User: The target is glutathione peroxidase: MRKYLILLLVFFALQAVAQKNVYAFKVADNQGKMVSLKKWKGDVLLIVNTATKCGFTPQYKALEALYEKYRAEGFNILDFPCNQFGQQAPGSAAEIHEFCTSNFDVHFPQFAKIDVNGSHEIALYSYLKREQGFRGFGVGTMAEAMDKMLKKKDALYASNSDIKWNFTKFLVSREGKVIARFEPTDDMDMVEKCIVEALHK
The starting antibody Fv, with heavy (HC) and light (LC) chains each numbered sequentially, is: VH: EVQLVESGGGLVQPGRSLRLSCAASGFDFEDYYMHWVRQAPGKGLEWVSGIDGDGDPLGYADSVKGRFTISRDNAKNSLYLQMNSLRAEDTALYYCAKLLFYGIRDFFDEDVWGQGTMVTVSS VL: DIQMTQSPSSVSASVGDRVTITCRATQGIRGYLAWYQQKPGKAPKLLIYAASTLYSGVPSRFSGSGSGTDFTLTISSLQPEDFATYYCQQYYLAPYTFGGGTKVEIK

Folding the sequences together gives this model.
Amino acid sequence: MRKYLILLLVFFALQAVAQKNVYAFKVADNQGKMVSLKKWKGDVLLIVNTATKCGFTPQYKALEALYEKYRAEGFNILDFPCNQFGQQAPGSAAEIHEFCTSNFDVHFPQFAKIDVNGSHEIALYSYLKREQGFRGFGVGTMAEAMDKMLKKKDALYASNSDIKWNFTKFLVSREGKVIARFEPTDDMDMVEKCIVEALHK
Amino acid sequence: EVQLVESGGGLVQPGRSLRLSCAASGFDFEDYYMHWVRQAPGKGLEWVSGIDGDGDPLGYADSVKGRFTISRDNAKNSLYLQMNSLRAEDTALYYCAKLLFYGIRDFFDEDVWGQGTMVTVSS
Amino acid sequence: DIQMTQSPSSVSASVGDRVTITCRATQGIRGYLAWYQQKPGKAPKLLIYAASTLYSGVPSRFSGSGSGTDFTLTISSLQPEDFATYYCQQYYLAPYTFGGGTKVEIK
């Protein structure tokens, strides 16, 4: 019994790793309706876990600008609120949506609040993290502050591919392949450059 | 209400020392980075130094390196600036500041400045 | 250290004018830029942070733009209360240097 349960859990994990693209996954929209990522087949996607009370929350303005600039070329942003980092995404999906539209004029799709790490992480994020790992926060005051804070909580935080903070981004090609990961401290101009390259391949 | 009140300014001769203090209230002081910013009469703003919540300095302006030391006492909700070997060009209004742009913890934190304490370095 | 060059150093303008102030960094600062307004005898007030995000309570006639090394503060229609000195500040790397300031004066 217990031996076969462990084998089943390993089997499900191996099947998640065998996925070639994001289109097999379903996620709940901000009204709780399950939506397949196949809806965005052919688009370049930026998948972001977000918060409303974070020092990086002003990035919503840059994200909206990217969406408006490139949507006609087949670009979309999938916004997944997540309360796991500092409890900085409180409230319902409706309250989060109202905040984002009122403060940042957000027009890209927003989804139900999710877990991105731990026993309740959604399958999409298990896949994203396996495809693109954590490569550090880079340089600068914010990067050093992030590293110091996370090391105080877990000295080995950098040793795995878990999501490290709010506004972690995954770039997905028109074929659904995860081609890049960006941390909240990464240069938004570099994110844009990678989007443009993905759009024109 | 978040308040920052500076003290310890005054008239001092070149080569002497002063210690500035900033009393903080209305927020969880140890969670926030704190800064000193100065403004010479009729001149622009100059960032002097900053300090993180653990008491590690963020750095110093080149004009004050080796002469000024920032510190904090979280039990007293107080920020300090030890100013040694004072020069005439250190004459300025010194502000204590809690700057928003360092808010990893909270997007909606207030950007707060004190009223400043005047330091005059003159013979 | 990162130096911030602000221009112009002053501008004479009338109520209703569009005013544009620029700030240039000696290296990329990844949008870690703030704009402050200061009136005589007062502490500075934050207008914009993260290059383009309006601080709470700041009128929408203020806007910020730019990335990398080049940044702009725009006042779309100057009001009587906007006559002040404006400073940019980078907060990418310590020391967190200010620009030299731009004084906006009544014409």

Advisor: All structures and binding effects described here are computed predictions rather than measurements.

User: Round 1 is LC Y92->F. The tyrosine rests on target V139 and G140 and hydrogen-bonds to T141 through its backbone. What happens?

Advisor: The swap comes out ahead in the prediction and becomes the baseline. Phenylalanine keeps the same contacts, so the hydroxyl seems dispensable, though the contacts don't explain the gain.

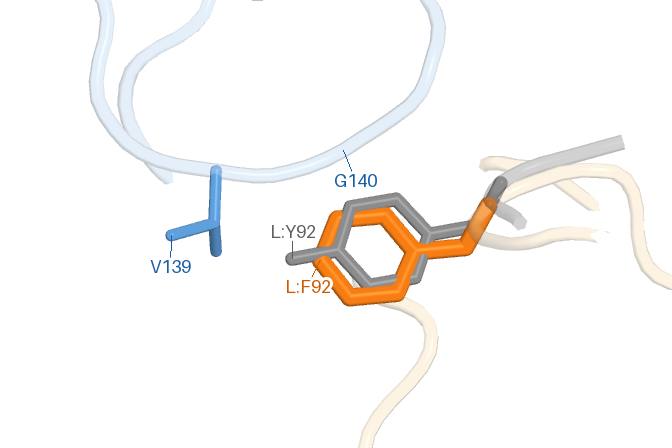
LC Y92->F by target V139 and G140, with the old side chain gray, the new one orange and target residues blue. Only one of the repeated predictions is pictured each time, with dashes for its possible hydrogen bonds; only those that persist from model to model count as bonds in the text.

User: Round 2 is HC F107->Y. This ring sits against target K53, T57, P58, F99 and F104.

Advisor: The prediction is about level, so the baseline stays. Tyrosine keeps those neighbors and adds a backbone hydrogen bond with K53. The shared ring probably does the work.

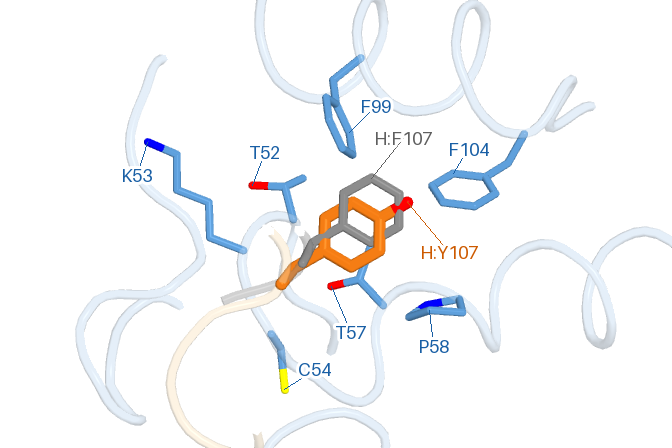
HC F107->Y among target K53, T57, P58, F99 and F104.

User: Round 3 pairs HC F107->Y with HC I104->P. The isoleucine touches target M146, M149 and W165. How does the pair fare?

Advisor: It comes out far behind in the prediction. Proline loses W165, and the tyrosine retains only K53. Since tyrosine alone makes little difference, suspicion falls on proline.

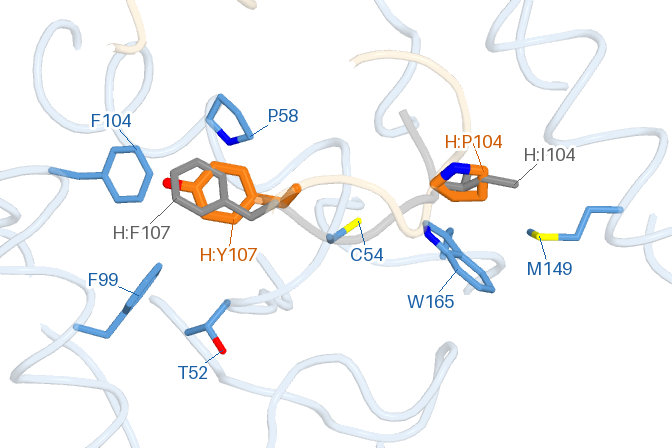
HC F107->Y and HC I104->P near target P58, F99, F104, M149 and W165.

User: Round 4 tries HC I104->P alone, at that same hydrophobic patch.

Advisor: Again the prediction puts it far behind. Proline still touches target M146 and M149 but misses W165. Its shorter reach and constrained backbone probably suit this loop poorly.

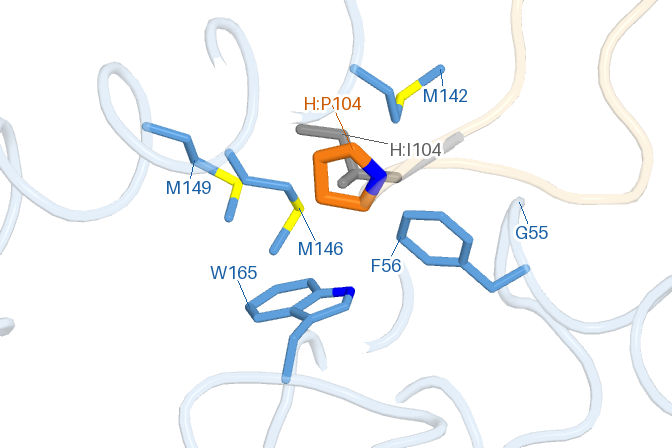
HC I104->P near target M146, M149 and W165.

User: Round 5 is LC F92->L, replacing the ring on target V139 and G140.

Advisor: Leucine lands far behind, and the model cannot place the antibody reliably. Tyrosine and phenylalanine both fit here, suggesting that this glycine-containing target loop favors a flat ring over a branched chain.

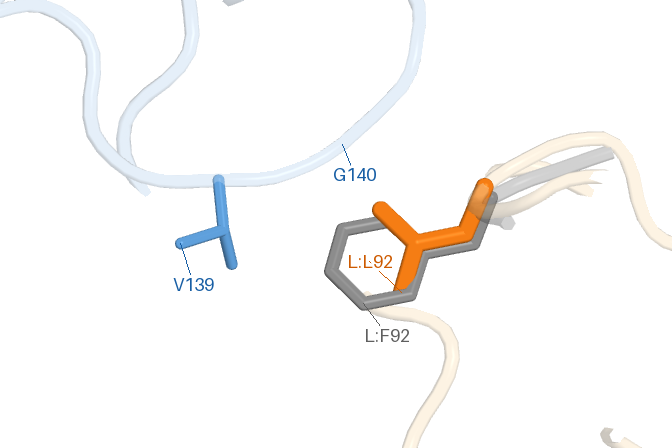
LC F92->L by target V139 and G140.

User: Round 6 combines LC S52->G and LC L93->E. The serine's backbone hydrogen-bonds to target K61, and the leucine lies on G140.

Advisor: Together they come out behind in the prediction. Glycine keeps the bond, glutamate only grazes T141, and HC F107 loses target F99. Reduced nonpolar packing may be responsible, but neither swap is tested alone.

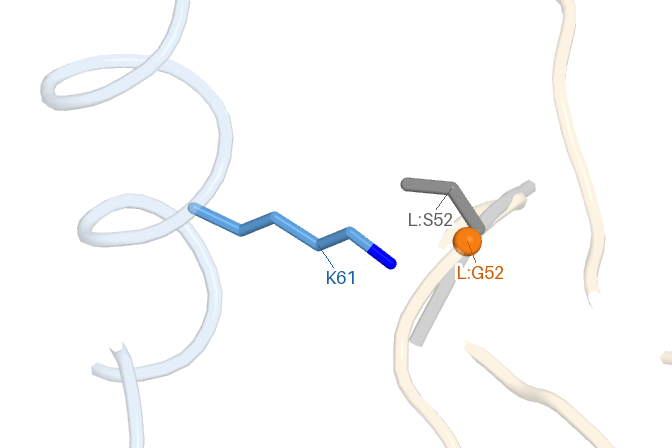
LC S52->G beside target K61.

User: What about round 7, HC D106->P? The aspartate just brushes target K53, C54 and G55.

Advisor: The design falls far behind, with no dependable predicted arrangement of the complex. So little contact is at stake that proline more likely disturbs the shape of the CDR-H3 loop.

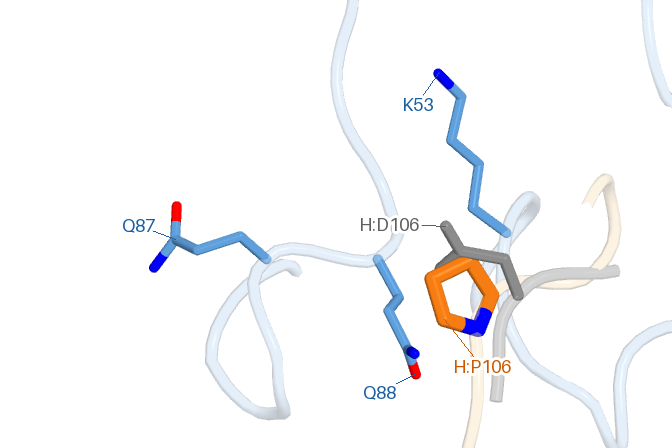
HC D106->P near target K53, Q87 and Q88.

User: Round 8 makes HC D106->E and LC Y91->E. The aspartate skims target K53, C54 and G55, while the tyrosine hardly reaches T141.

Advisor: This pair comes out far ahead in the prediction, and both swaps join the baseline. HC E106 also brushes Q88, but neither glutamate makes much contact. Elsewhere, HC Y102 gains a hydrogen bond to target Q59, and LC A50 settles against P58. The benefit may be indirect, and this round cannot divide the credit.

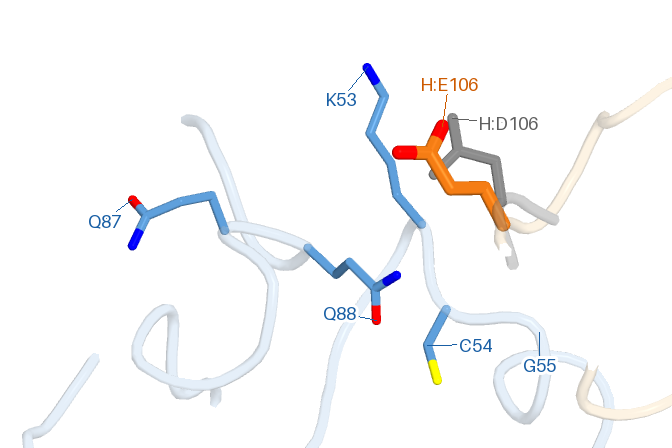
HC D106->E near target K53, C54, G55 and Q88.

User: Round 9 is HC F107->N. The phenylalanine touches target K53, T57, P58, F99 and F104, with backbone bonds to K53 and C54.

Advisor: The prediction leaves asparagine far behind. It hydrogen-bonds to the T52 backbone and keeps only T57 as a packing partner, while HC E106 now leans on K53. A small polar side chain apparently cannot fill a site that accepts either aromatic ring.

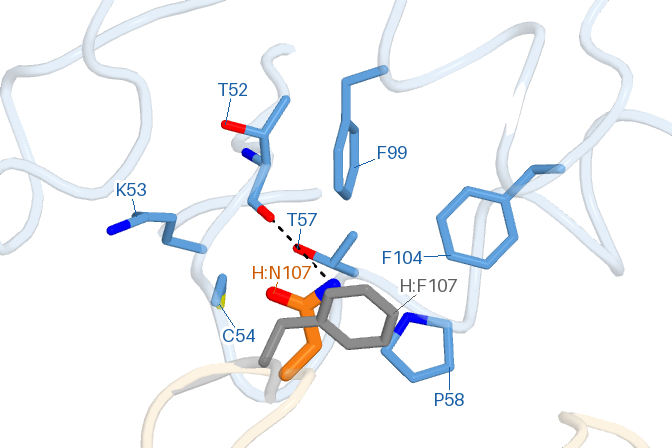
HC F107->N among target T52, T57, P58, F99 and F104.

User: Round 10 brings HC G103->D and HC I104->Y. The glycine shares a backbone bond with target G55, and the isoleucine now rests on M142.

Advisor: They finish far behind in the prediction. Aspartate keeps the bond and meets M142. Tyrosine spreads across F56, M142, A145, M146, M149 and W165, with backbone bonds to Q88 and W165. However, HC Y102, LC Y49 and LC A50 all lose target P58. The added bulk may shift the antibody, though either swap could be the cause.

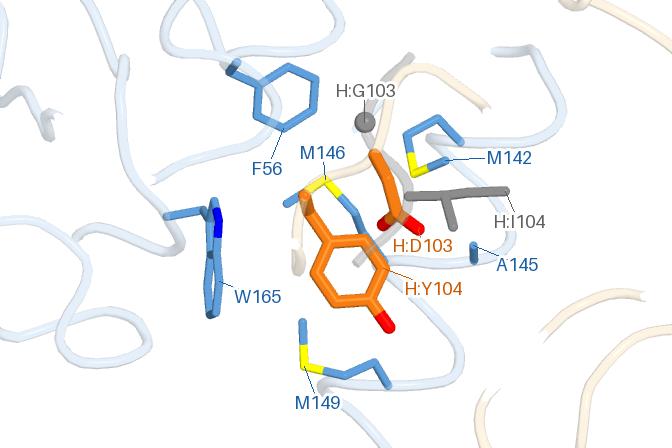
HC I104->Y and HC G103->D near target F56, M142, M149 and W165, with the old binder laid onto the new pose.

User: Round 11 is HC D52->Q with HC E106->L. The aspartate forms a salt bridge with target K148, and the glutamate lightly touches K53, C54, G55 and Q88.

Advisor: That combination comes out far behind in the prediction. Glutamine offers K148 only a hydrogen bond, leucine lies against Q88, and HC D54 loses its salt bridge to target K152. Weaker charge pairing is a plausible cause, but the leucine may contribute.

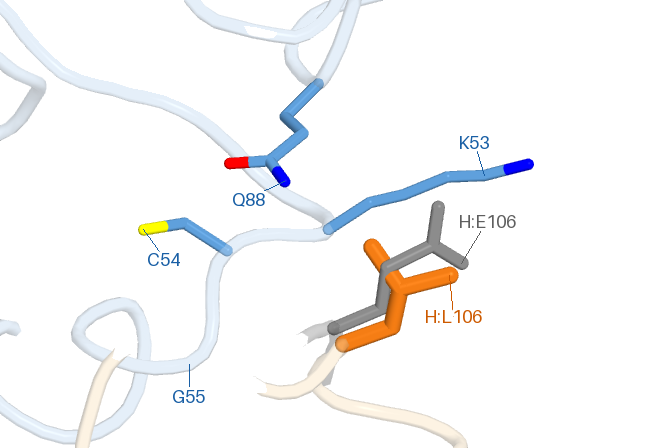
HC E106->L near target K53, C54, G55 and Q88.

User: Round 12 is LC S52->Y. The serine touches target K61 and bonds to it through its backbone.

Advisor: Little changes in the prediction, and serine stays. Tyrosine keeps those contacts and reaches A62. The bond survives with glycine too, so it seems indifferent to the side chain.

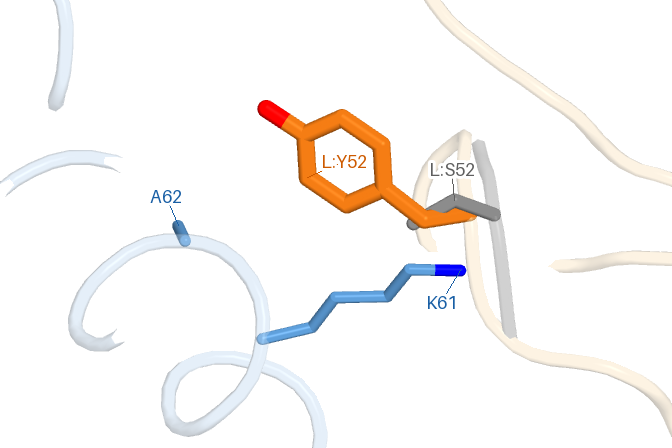
LC S52->Y beside target K61 and A62.

User: And round 13, LC T53->V? The threonine sits on target P58.

Advisor: It is roughly a tie in the prediction, so the baseline holds. Valine keeps P58 and adds K61. The two side chains are similarly shaped, which probably matters more than the hydroxyl.

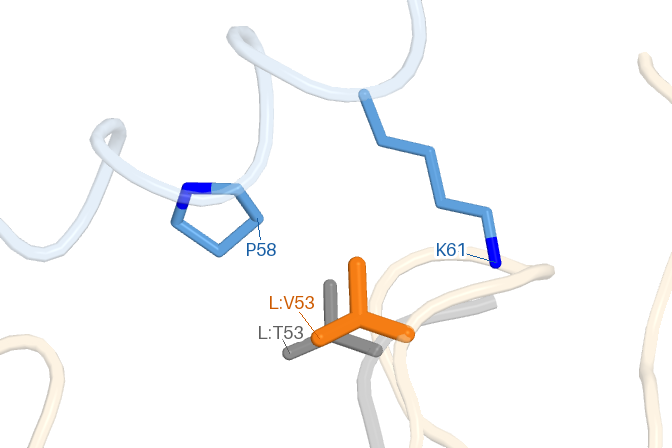
LC T53->V by target P58 and K61.

User: Round 14 is LC E91->Y, restoring the original residue. The glutamate scarcely touches target T141.

Advisor: The reversal comes out far behind in the prediction, so LC E91 matters in this baseline. Tyrosine makes equally little contact, but HC Y102 loses target F56, P58 and Q59, even as HC I104 gains A145 and M146. Glutamate may therefore help by letting CDR-H3 seat differently.

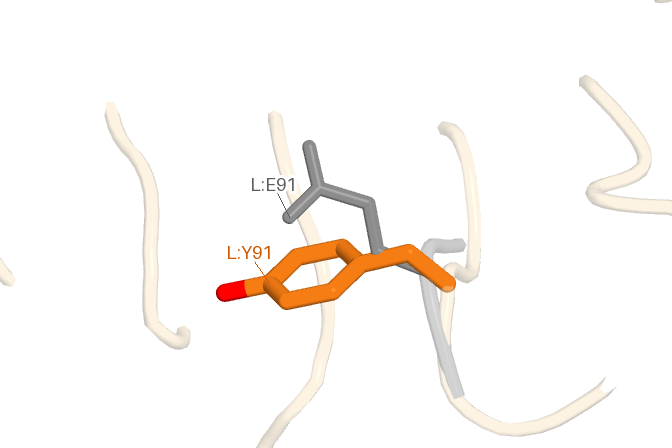
LC E91->Y, with no target residue close enough to be drawn.

User: Round 15 joins HC D56->E and HC Y102->F. The aspartate forms a salt bridge with target K148. The tyrosine lies against F56, P58 and Q59, hydrogen-bonding to Q59.

Advisor: The prediction places the pair far behind. Glutamate hardly meets K148, and phenylalanine moves over to T141. HC R105 also loses its backbone bond with target G55. The missing hydroxyl could free the ring, and the longer acid could misalign the charges, but their effects cannot be separated.

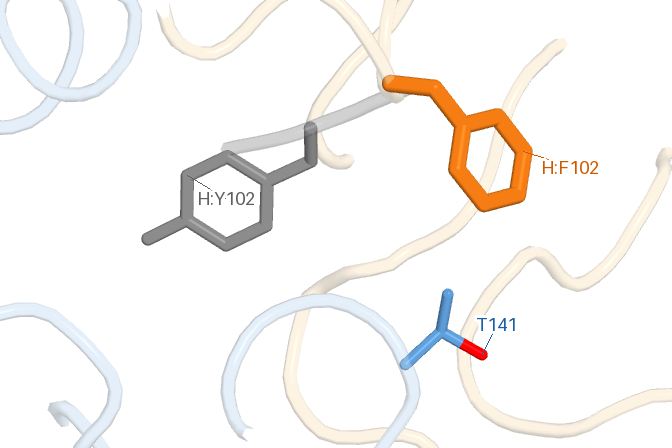
HC Y102->F near target T141, with the old binder laid onto the new pose.

User: Which design is best overall?

Advisor: The round 8 design, carrying LC Y92->F, LC Y91->E and HC D106->E. It comes out far ahead of the start in the prediction, with a confidently modelled interface. Its sequence is: VH: EVQLVESGGGLVQPGRSLRLSCAASGFDFEDYYMHWVRQAPGKGLEWVSGIDGDGDPLGYADSVKGRFTISRDNAKNSLYLQMNSLRAEDTALYYCAKLLFYGIREFFDEDVWGQGTMVTVSS VL: DIQMTQSPSSVSASVGDRVTITCRATQGIRGYLAWYQQKPGKAPKLLIYAASTLYSGVPSRFSGSGSGTDFTLTISSLQPEDFATYYCQQEFLAPYTFGGGTKVEIK

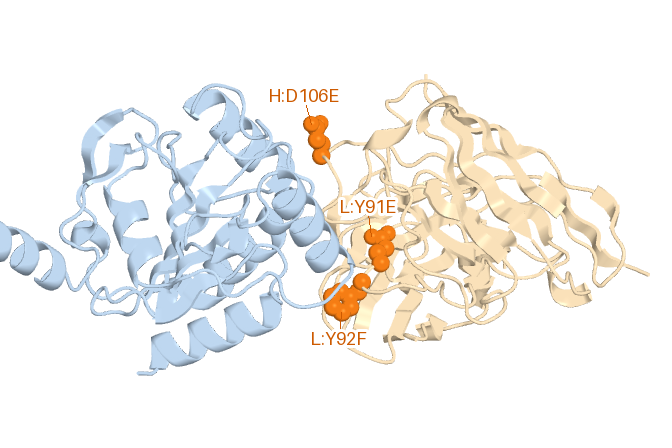
The whole final complex, target pale blue and binder pale orange, with side chains that differ from the start as orange spheres.

User: What does this target want from a binder?

Advisor: The predictions favor aromatic rings at HC 107, against target T57, P58, F99 and F104, and at LC 92, over V139 and G140, where phenylalanine beats tyrosine. They favor hydrophobic isoleucine at HC 104 near M142, and glutamate at LC 91 despite its minimal direct contact.

With less certainty, since the evidence comes from paired swaps, they support HC Y102 bonding to target Q59, a compact HC G103 against G55, an acid at HC 106 and LC L93 on G140. The same goes for the HC D52, D54 and D56 cluster facing target K148 and K152. LC 52 and LC 53 appear more permissive.

The predictions argue against proline at HC 104 or HC 106, asparagine at HC 107, leucine at LC 92 and tyrosine at LC 91. Extra contacts at one position appear to be worth little if the antibody loses its seating around target P58.